# Side-chain swaps in a minibinder against a PepSY-like protein

The target was a putative beta-lactamase-inhibitor-like PepSY-like domain-containing protein from Cytophagales.

Target sequence: MKKTLLLAALALLTFGAQAQMLKAAQVPAVVKATFKAQYPTVTTNTWEKEHGNYEAAFTMKGATMSALINPAGELVEKETDMAATRLPAAVRATLARDYKTYKVTEAATIVSATGATTYEAELSKAGKKHDVLFNENGTLAKK

Starting binder sequence: SLADLYMDIFMRLYNAGMNRLLERAIRFFRRYVRRARRRSLSPEERAEIEEIDEIVRIFAAQLKRRERRLRR

All structures and binding outcomes described here were predicted by computer, and none was measured.

## 1. A61N and Q62W

The first candidate carried A61N and Q62W in the binder's third helix, and computed binding went down sharply. A61 had rested against target T64, while Q62 had lain against target M21 and A57 and hydrogen-bonded to E48 and E55. The candidate could not be placed reliably on the target. Both swaps added bulk facing the target's strands, so crowding was a plausible cause. The starting design remained the current lead.

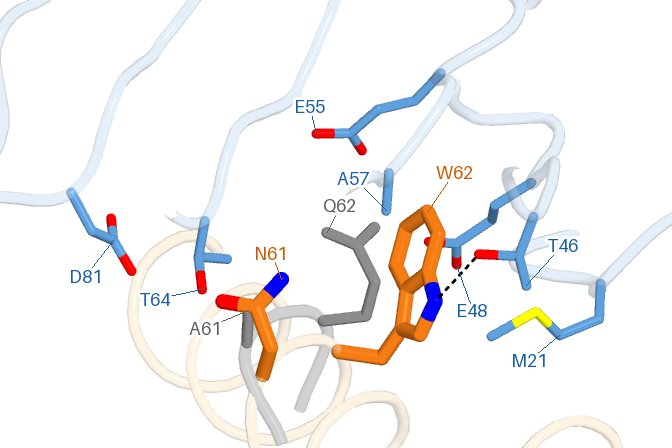
Q62W and A61N near target M21, E48, E55 and T64, with old side chains gray, new ones orange and target residues blue. In every panel, a dashed line is a polar contact in that particular model; a bond that most other predictions lack is treated as absent in the text.

## 2. A16W and R71E

With A16W in the first helix and R71E late in the third, computed binding fell steeply. Binder position 16 made no lasting contact as either residue. R71 had formed salt bridges with target E122 and D131 and leaned on K129, whereas glutamate only grazed G127 and K129. Binder N15 also lost its backbone hydrogen bond to target Q20. Reversing a charge beside acidic residues was the likelier cause, although the swaps were not separated.

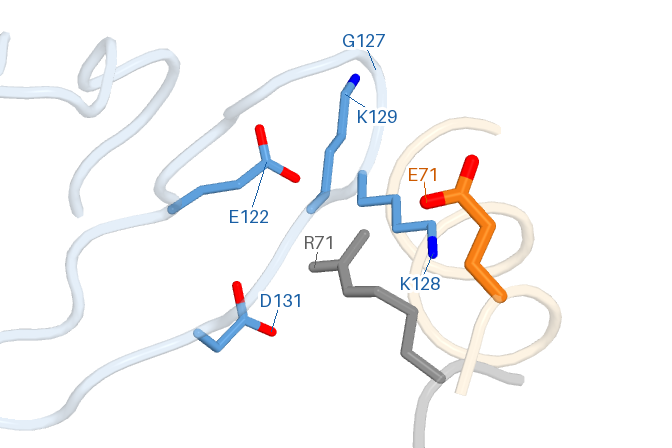
R71E beside target E122, K129 and D131.

## 3. E51W and R66F

Pairing E51W with R66F, both in the third helix, lowered computed binding. W51 gained a hydrogen bond to target T44, which glutamate had scarcely reached. F66 lay against target A19 but could not donate arginine's hydrogen bond to its backbone. Elsewhere, binder I58 lost contact with target T44, and binder N15 lost its bond to target Q20. These losses may have outweighed the gains.

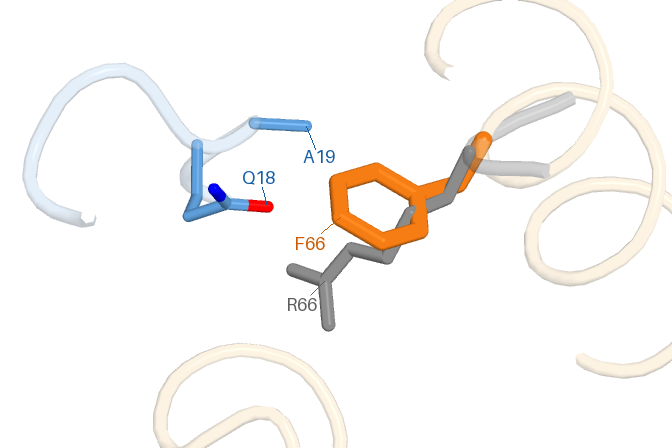
R66F next to target Q18 and A19.

## 4. N15V and E67D

The swaps N15V and E67D sent computed binding far down. In the first helix, N15 had nestled against target Q20 and M21 and hydrogen-bonded to the M21 backbone, which a valine side chain cannot do. E67, in the third helix, had only brushed target K129. No dependable complex was predicted, but the earlier contacts pointed to asparagine as the greater loss.

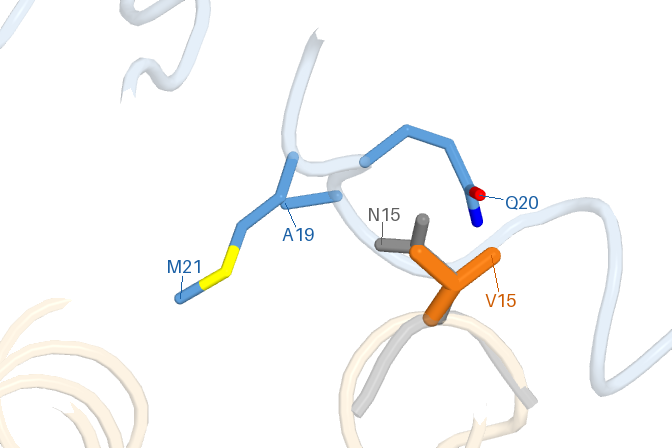
N15V, laid onto the earlier design's pose, with target A19, Q20 and M21.

## 5. R66H and R68M

When R66H and R68M replaced two third-helix arginines, computed binding dropped markedly. H66 lost the hydrogen bond to the backbone of target A19. M68 exchanged a salt bridge with target E79 for packing against E120 and D131, and binder E54 gained contact with target T59. Neutral methionine was probably a poor substitute for a positive charge among these carboxylates, though either swap could have contributed.

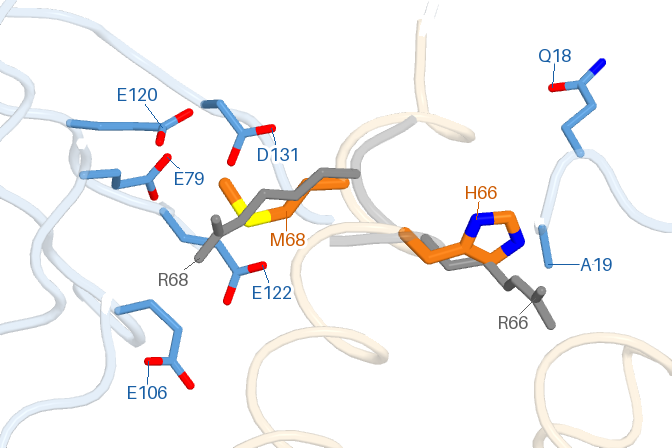
R68M and R66H with target A19, E79, E120 and D131.

## 6. R57W and F59Y

This candidate combined R57W and F59Y in the middle of the third helix; computed binding went down. Tryptophan settled against target T59 and G62 but gave up arginine's hydrogen bond to the G62 backbone. Y59 kept phenylalanine's contacts with target M21 and T46, while binder N15 lost its bond to target Q20. The cost may have come from the missing hydrogen bonds or from placing a hydroxyl in a partly nonpolar contact.

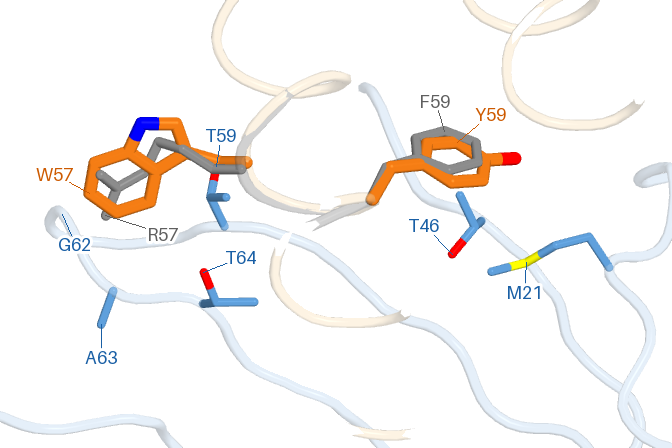
R57W and F59Y with target M21, T46, T59 and G62.

## 7. Y14M, A16F and R68Y

Together, Y14M, A16F and R68Y produced a large fall in computed binding. The ring of binder Y14 had met target M21 and E48, with a hydrogen bond to the latter, and binder R68 had paired with target E79. A16 had lacked a stable partner. The candidate's position on the target was uncertain, perhaps because polar anchors had been removed from both contacting helices at once.

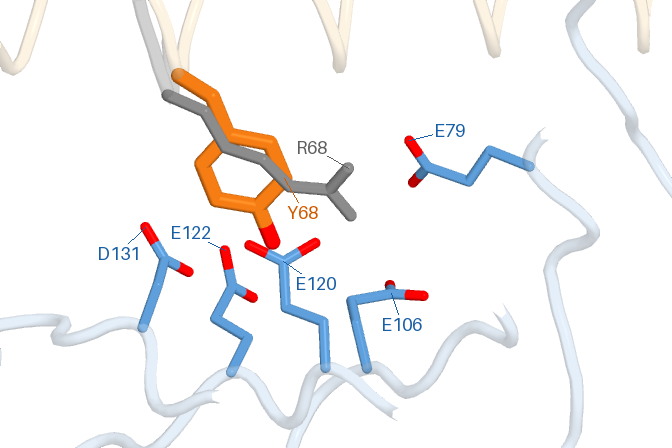
R68Y, superimposed on the earlier design's pose, near target E79, E120, E122 and D131.

## 8. D8E and E51R

With D8E in the first helix and E51R in the third, computed binding went up. The longer E8 preserved the salt bridge with target K23, and R51 turned a marginal contact with target T44 into a hydrogen bond. Binder R65 also gained packing against target E55. Greater reach may have helped at either position, as might a more positive binder facing an acidic surface, but neither swap was tested alone. Both were carried forward in the current lead.

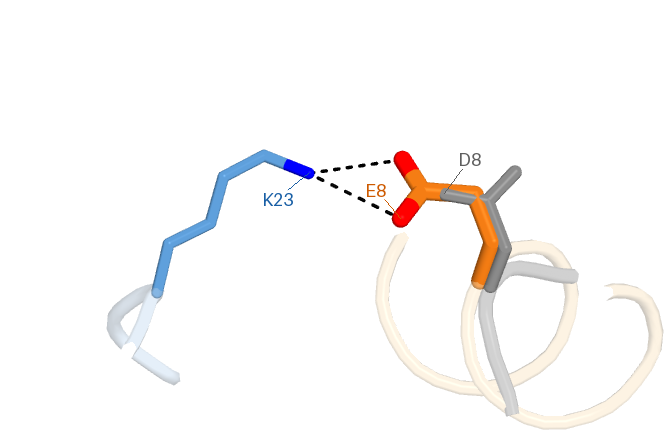
D8E opposite target K23.

## 9. I55T and R69N

Introducing I55T and R69N into the third helix drove computed binding down sharply. In the current lead, R69 formed salt bridges with target E48, E50 and E55; the short, neutral asparagine hardly reached E50. T55 lost isoleucine's faint contact with target T44, and binder R57 no longer rested on target G62. The loss of charge pairing seemed the main cause.

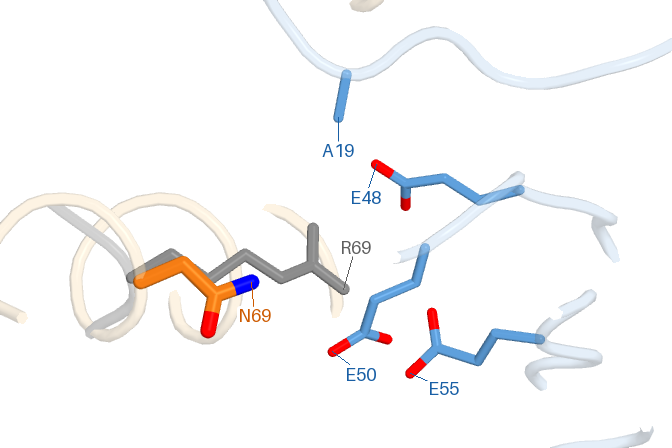
R69N facing target E48, E50 and E55.

## 10. G17N and E54Y

After the swaps G17N and E54Y, computed binding fell far below that of the current lead. G17, in a binder loop, had only skimmed target Q18, and E54 in the third helix had hydrogen-bonded to target T44. No trustworthy arrangement emerged for the candidate. The loop may have needed glycine's flexibility, or tyrosine may have been too large; the contacts did not settle the question.

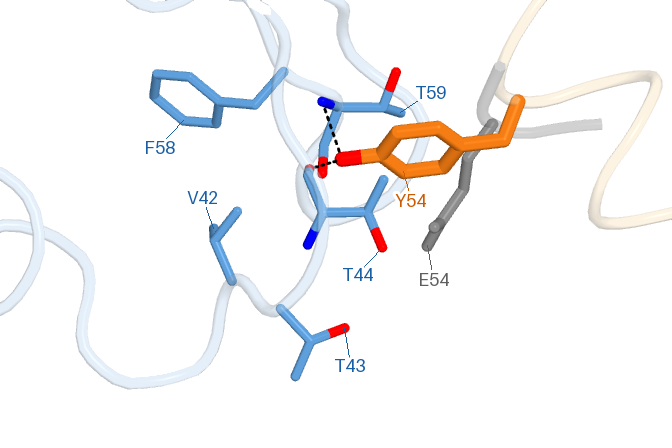
E54Y near target T44, F58 and T59.

## 11. R57F and R71E

R57F accompanied R71E in this candidate, and computed binding went down heavily. F57 lay across target T59, G62 and A63 without the hydrogen bond to the G62 backbone. E71 lost the salt bridges to target E122 and D131 and a hydrogen bond to the K129 backbone. A second large fall with R71E, alongside a different swap, strengthened the inference that this position favored a positive charge.

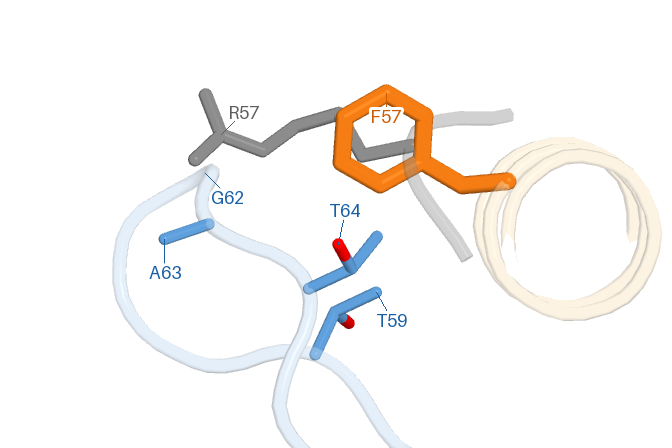
R57F alongside target T59, G62, A63 and T64.

## 12. G17F and R68E

The combination of G17F and R68E cut computed binding severely. R68 had bridged to target E79 and touched D131, whereas G17 had made little contact. The model could not position the candidate with confidence. Glutamate at binder position 68 would be expected to repel the target's nearby acids, although losing the loop glycine may also have mattered.

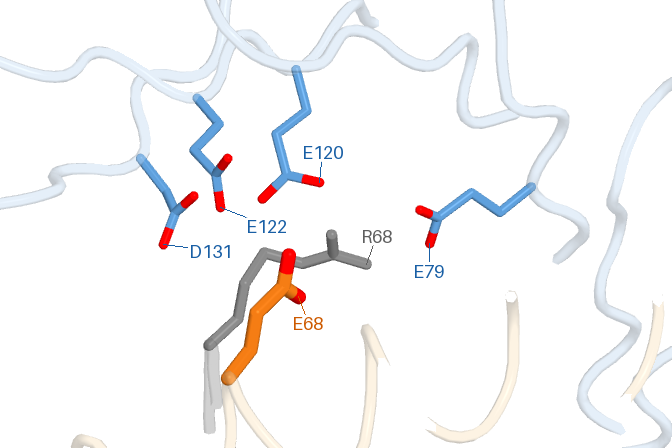
R68E, overlaid on the earlier design's pose, among target E79, E120, E122 and D131.

## 13. E54W and I58K

With E54W and I58K, a helical turn apart, computed binding dropped steeply. I58 had sat on an uncharged patch formed by target T44, T46, A57 and F58, and E54 had hydrogen-bonded to T44. The predicted complex was too uncertain to supply new contacts. Burying lysine's charge on that patch was probably costly, and the bulky tryptophan could have added to the penalty.

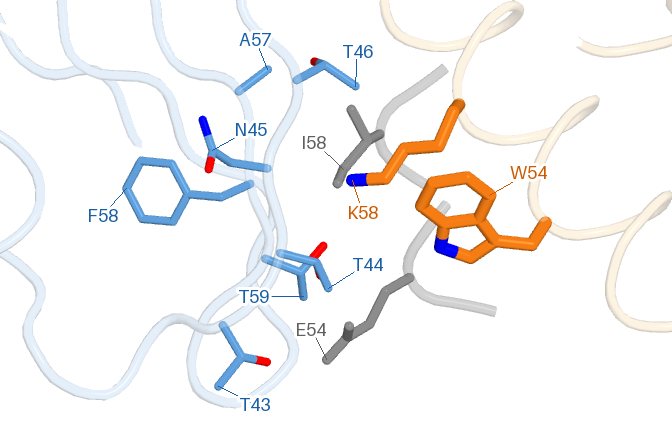
I58K and E54W with target T44, T46, A57 and F58.

## 14. M11F and Q62V

The swaps M11F and Q62V raised computed binding. In the first helix, F11 extended methionine's contact with target M21 to L22 and K23. V62 gave up the hydrogen bonds to target E48 and E55 and made only light contacts. Binder N15 also lost its bond to target Q20, and binder R57 its packing against target G62.

The broader aromatic contact may have paid for these losses, or compact valine may have suited a tight space. In either case, glutamine's hydrogen bonds were dispensable here. This candidate became the current lead.

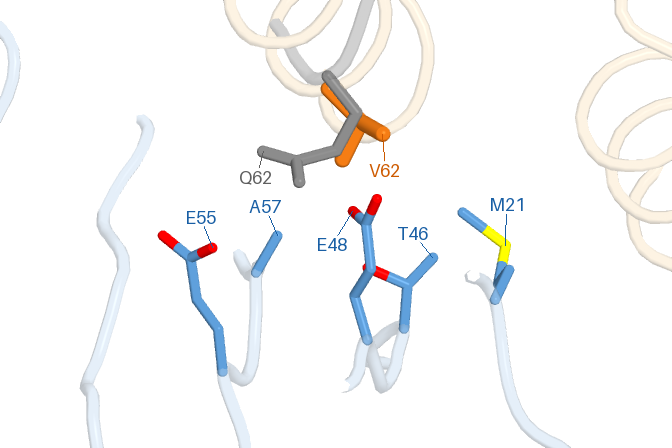
Q62V among target M21, T46, E48, E55 and A57.

## 15. N15Q, R69Y and R71E

A candidate bearing N15Q, R69Y and R71E showed a large decline in computed binding. Q15 kept the hydrogen bond to the backbone of target M21 but lost the packing there. Y69 had no steady partner in place of target E48 and E50, and E71 again forfeited target E122 and D131. Among other shifts, binder R65 lost its salt bridge to target E79, while binder R68 gained one to target E122. Removing two charge-paired arginines probably dominated the result.

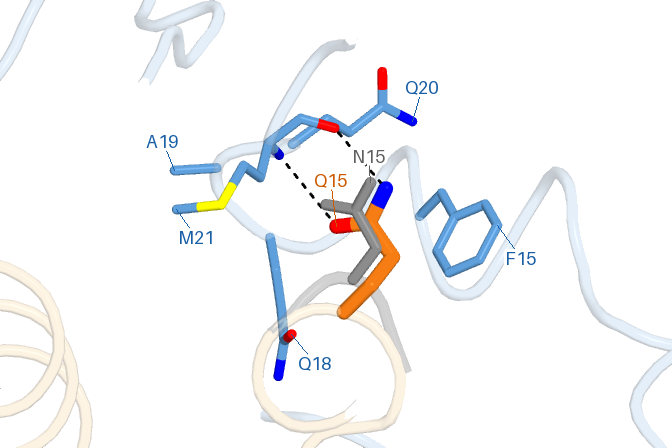
N15Q in the binder, beside target Q18, A19, Q20 and M21.

## 16. A61G, K64R and R72Q

When A61G, K64R and R72Q were made together, computed binding rose. K64 had paired with target E106; R64 still lay against it but formed salt bridges with target E79, D81, E120 and E122. G61 retained little contact with target T64, and Q72 removed a positive charge from the binder's end, close to target K143. Binder R65 lost its bridge to target E79 but gained contact with S66.

Arginine's broad guanidinium group plausibly suited the acidic cluster, although relief of repulsion at position 72 could also have helped. All three swaps passed into the current lead.

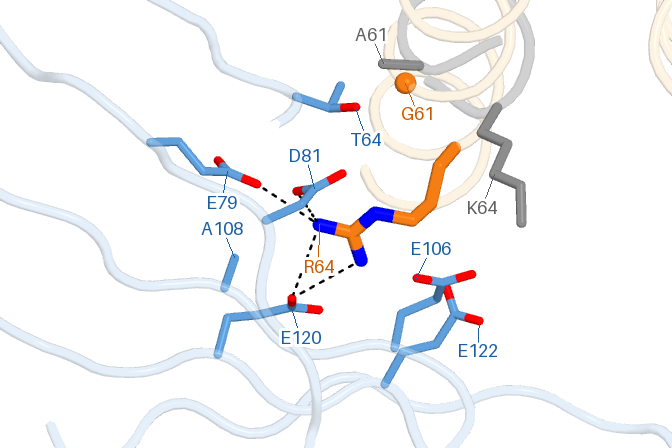
K64R and A61G with target T64, E79, D81, E106, E120 and E122.

## 17. E54I and R64M

E54I together with R64M brought computed binding down. Isoleucine traded a hydrogen bond to target T59 for packing against T44. Methionine stayed against target E106 but could form none of arginine's salt bridges. This suggested that length without charge was insufficient at binder position 64, though the lost hydrogen bond may have shared the blame.

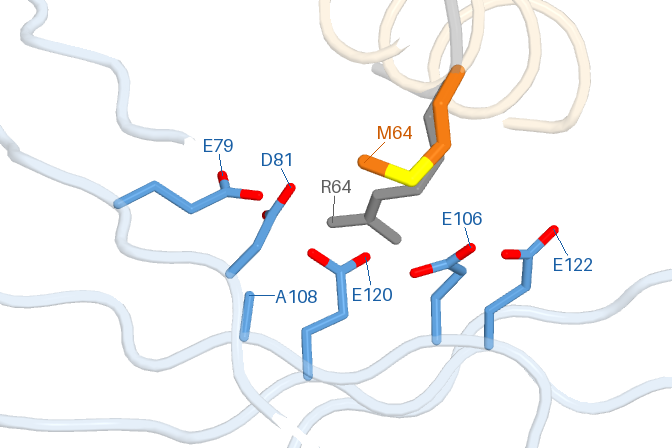
R64M facing target E79, D81, E106, E120 and E122.

## 18. F11H, E54D and R64Y

With F11H, E54D and R64Y, computed binding went down. H11 gained a hydrogen bond to the backbone of target M21 but lost contact with L22, while D54 kept the bond to target T59. Y64 lay against target E106 and E122 without salt bridges, and binder E67 came close to the like charge of target E122. Poorer charge matching was a likely cause, possibly compounded by the smaller ring at position 11.

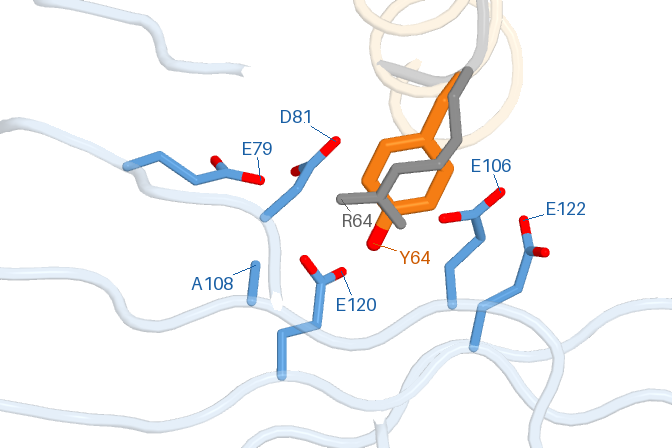
R64Y among target E79, D81, E106, E120 and E122.

## The final design and the target's preferences

Candidate 16 was the best design overall. It carried D8E, M11F, E51R, A61G, Q62V, K64R and R72Q, its interface was confidently predicted, and its computed binding was far above that of the start.

Final binder sequence: SLADLYMEIFFRLYNAGMNRLLERAIRFFRRYVRRARRRSLSPEERAEIERIDEIVRIFAGVLRRRERRLRQ

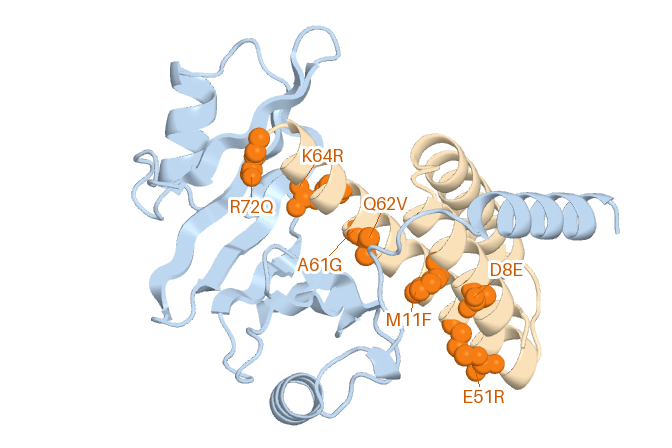
The final complex, with the target pale blue, the binder pale orange and side chains that differ from the start as orange spheres.

The predictions chiefly favored arginines along the binder's third helix, facing the target's acidic strands. R64 paired with target E79, D81, E120 and E122; R65 with E55; R68 with E79 and E120; R69 with E48, E50 and E55; and R71 with E122 and D131.

They also favored nonpolar side chains over the uncharged surface: binder F11, Y14, F59 and a compact V62 around target M21, and I58 on the patch around target T46 and A57. Polar contacts flanked this core. An acid at binder position 8 met target K23, E54 hydrogen-bonded to target T59, and binder N15 and R57 bonded to the target's backbone.

Because swaps always came in groups, preferences at single positions remained inferences. Within that limit, the predictions argued against neutral or acidic replacements at binder positions 64, 68, 69 and 71, a charge at 58, added bulk at 61 and 62, aromatic rings at 54 and 57, and the loss of N15, G17 or R66.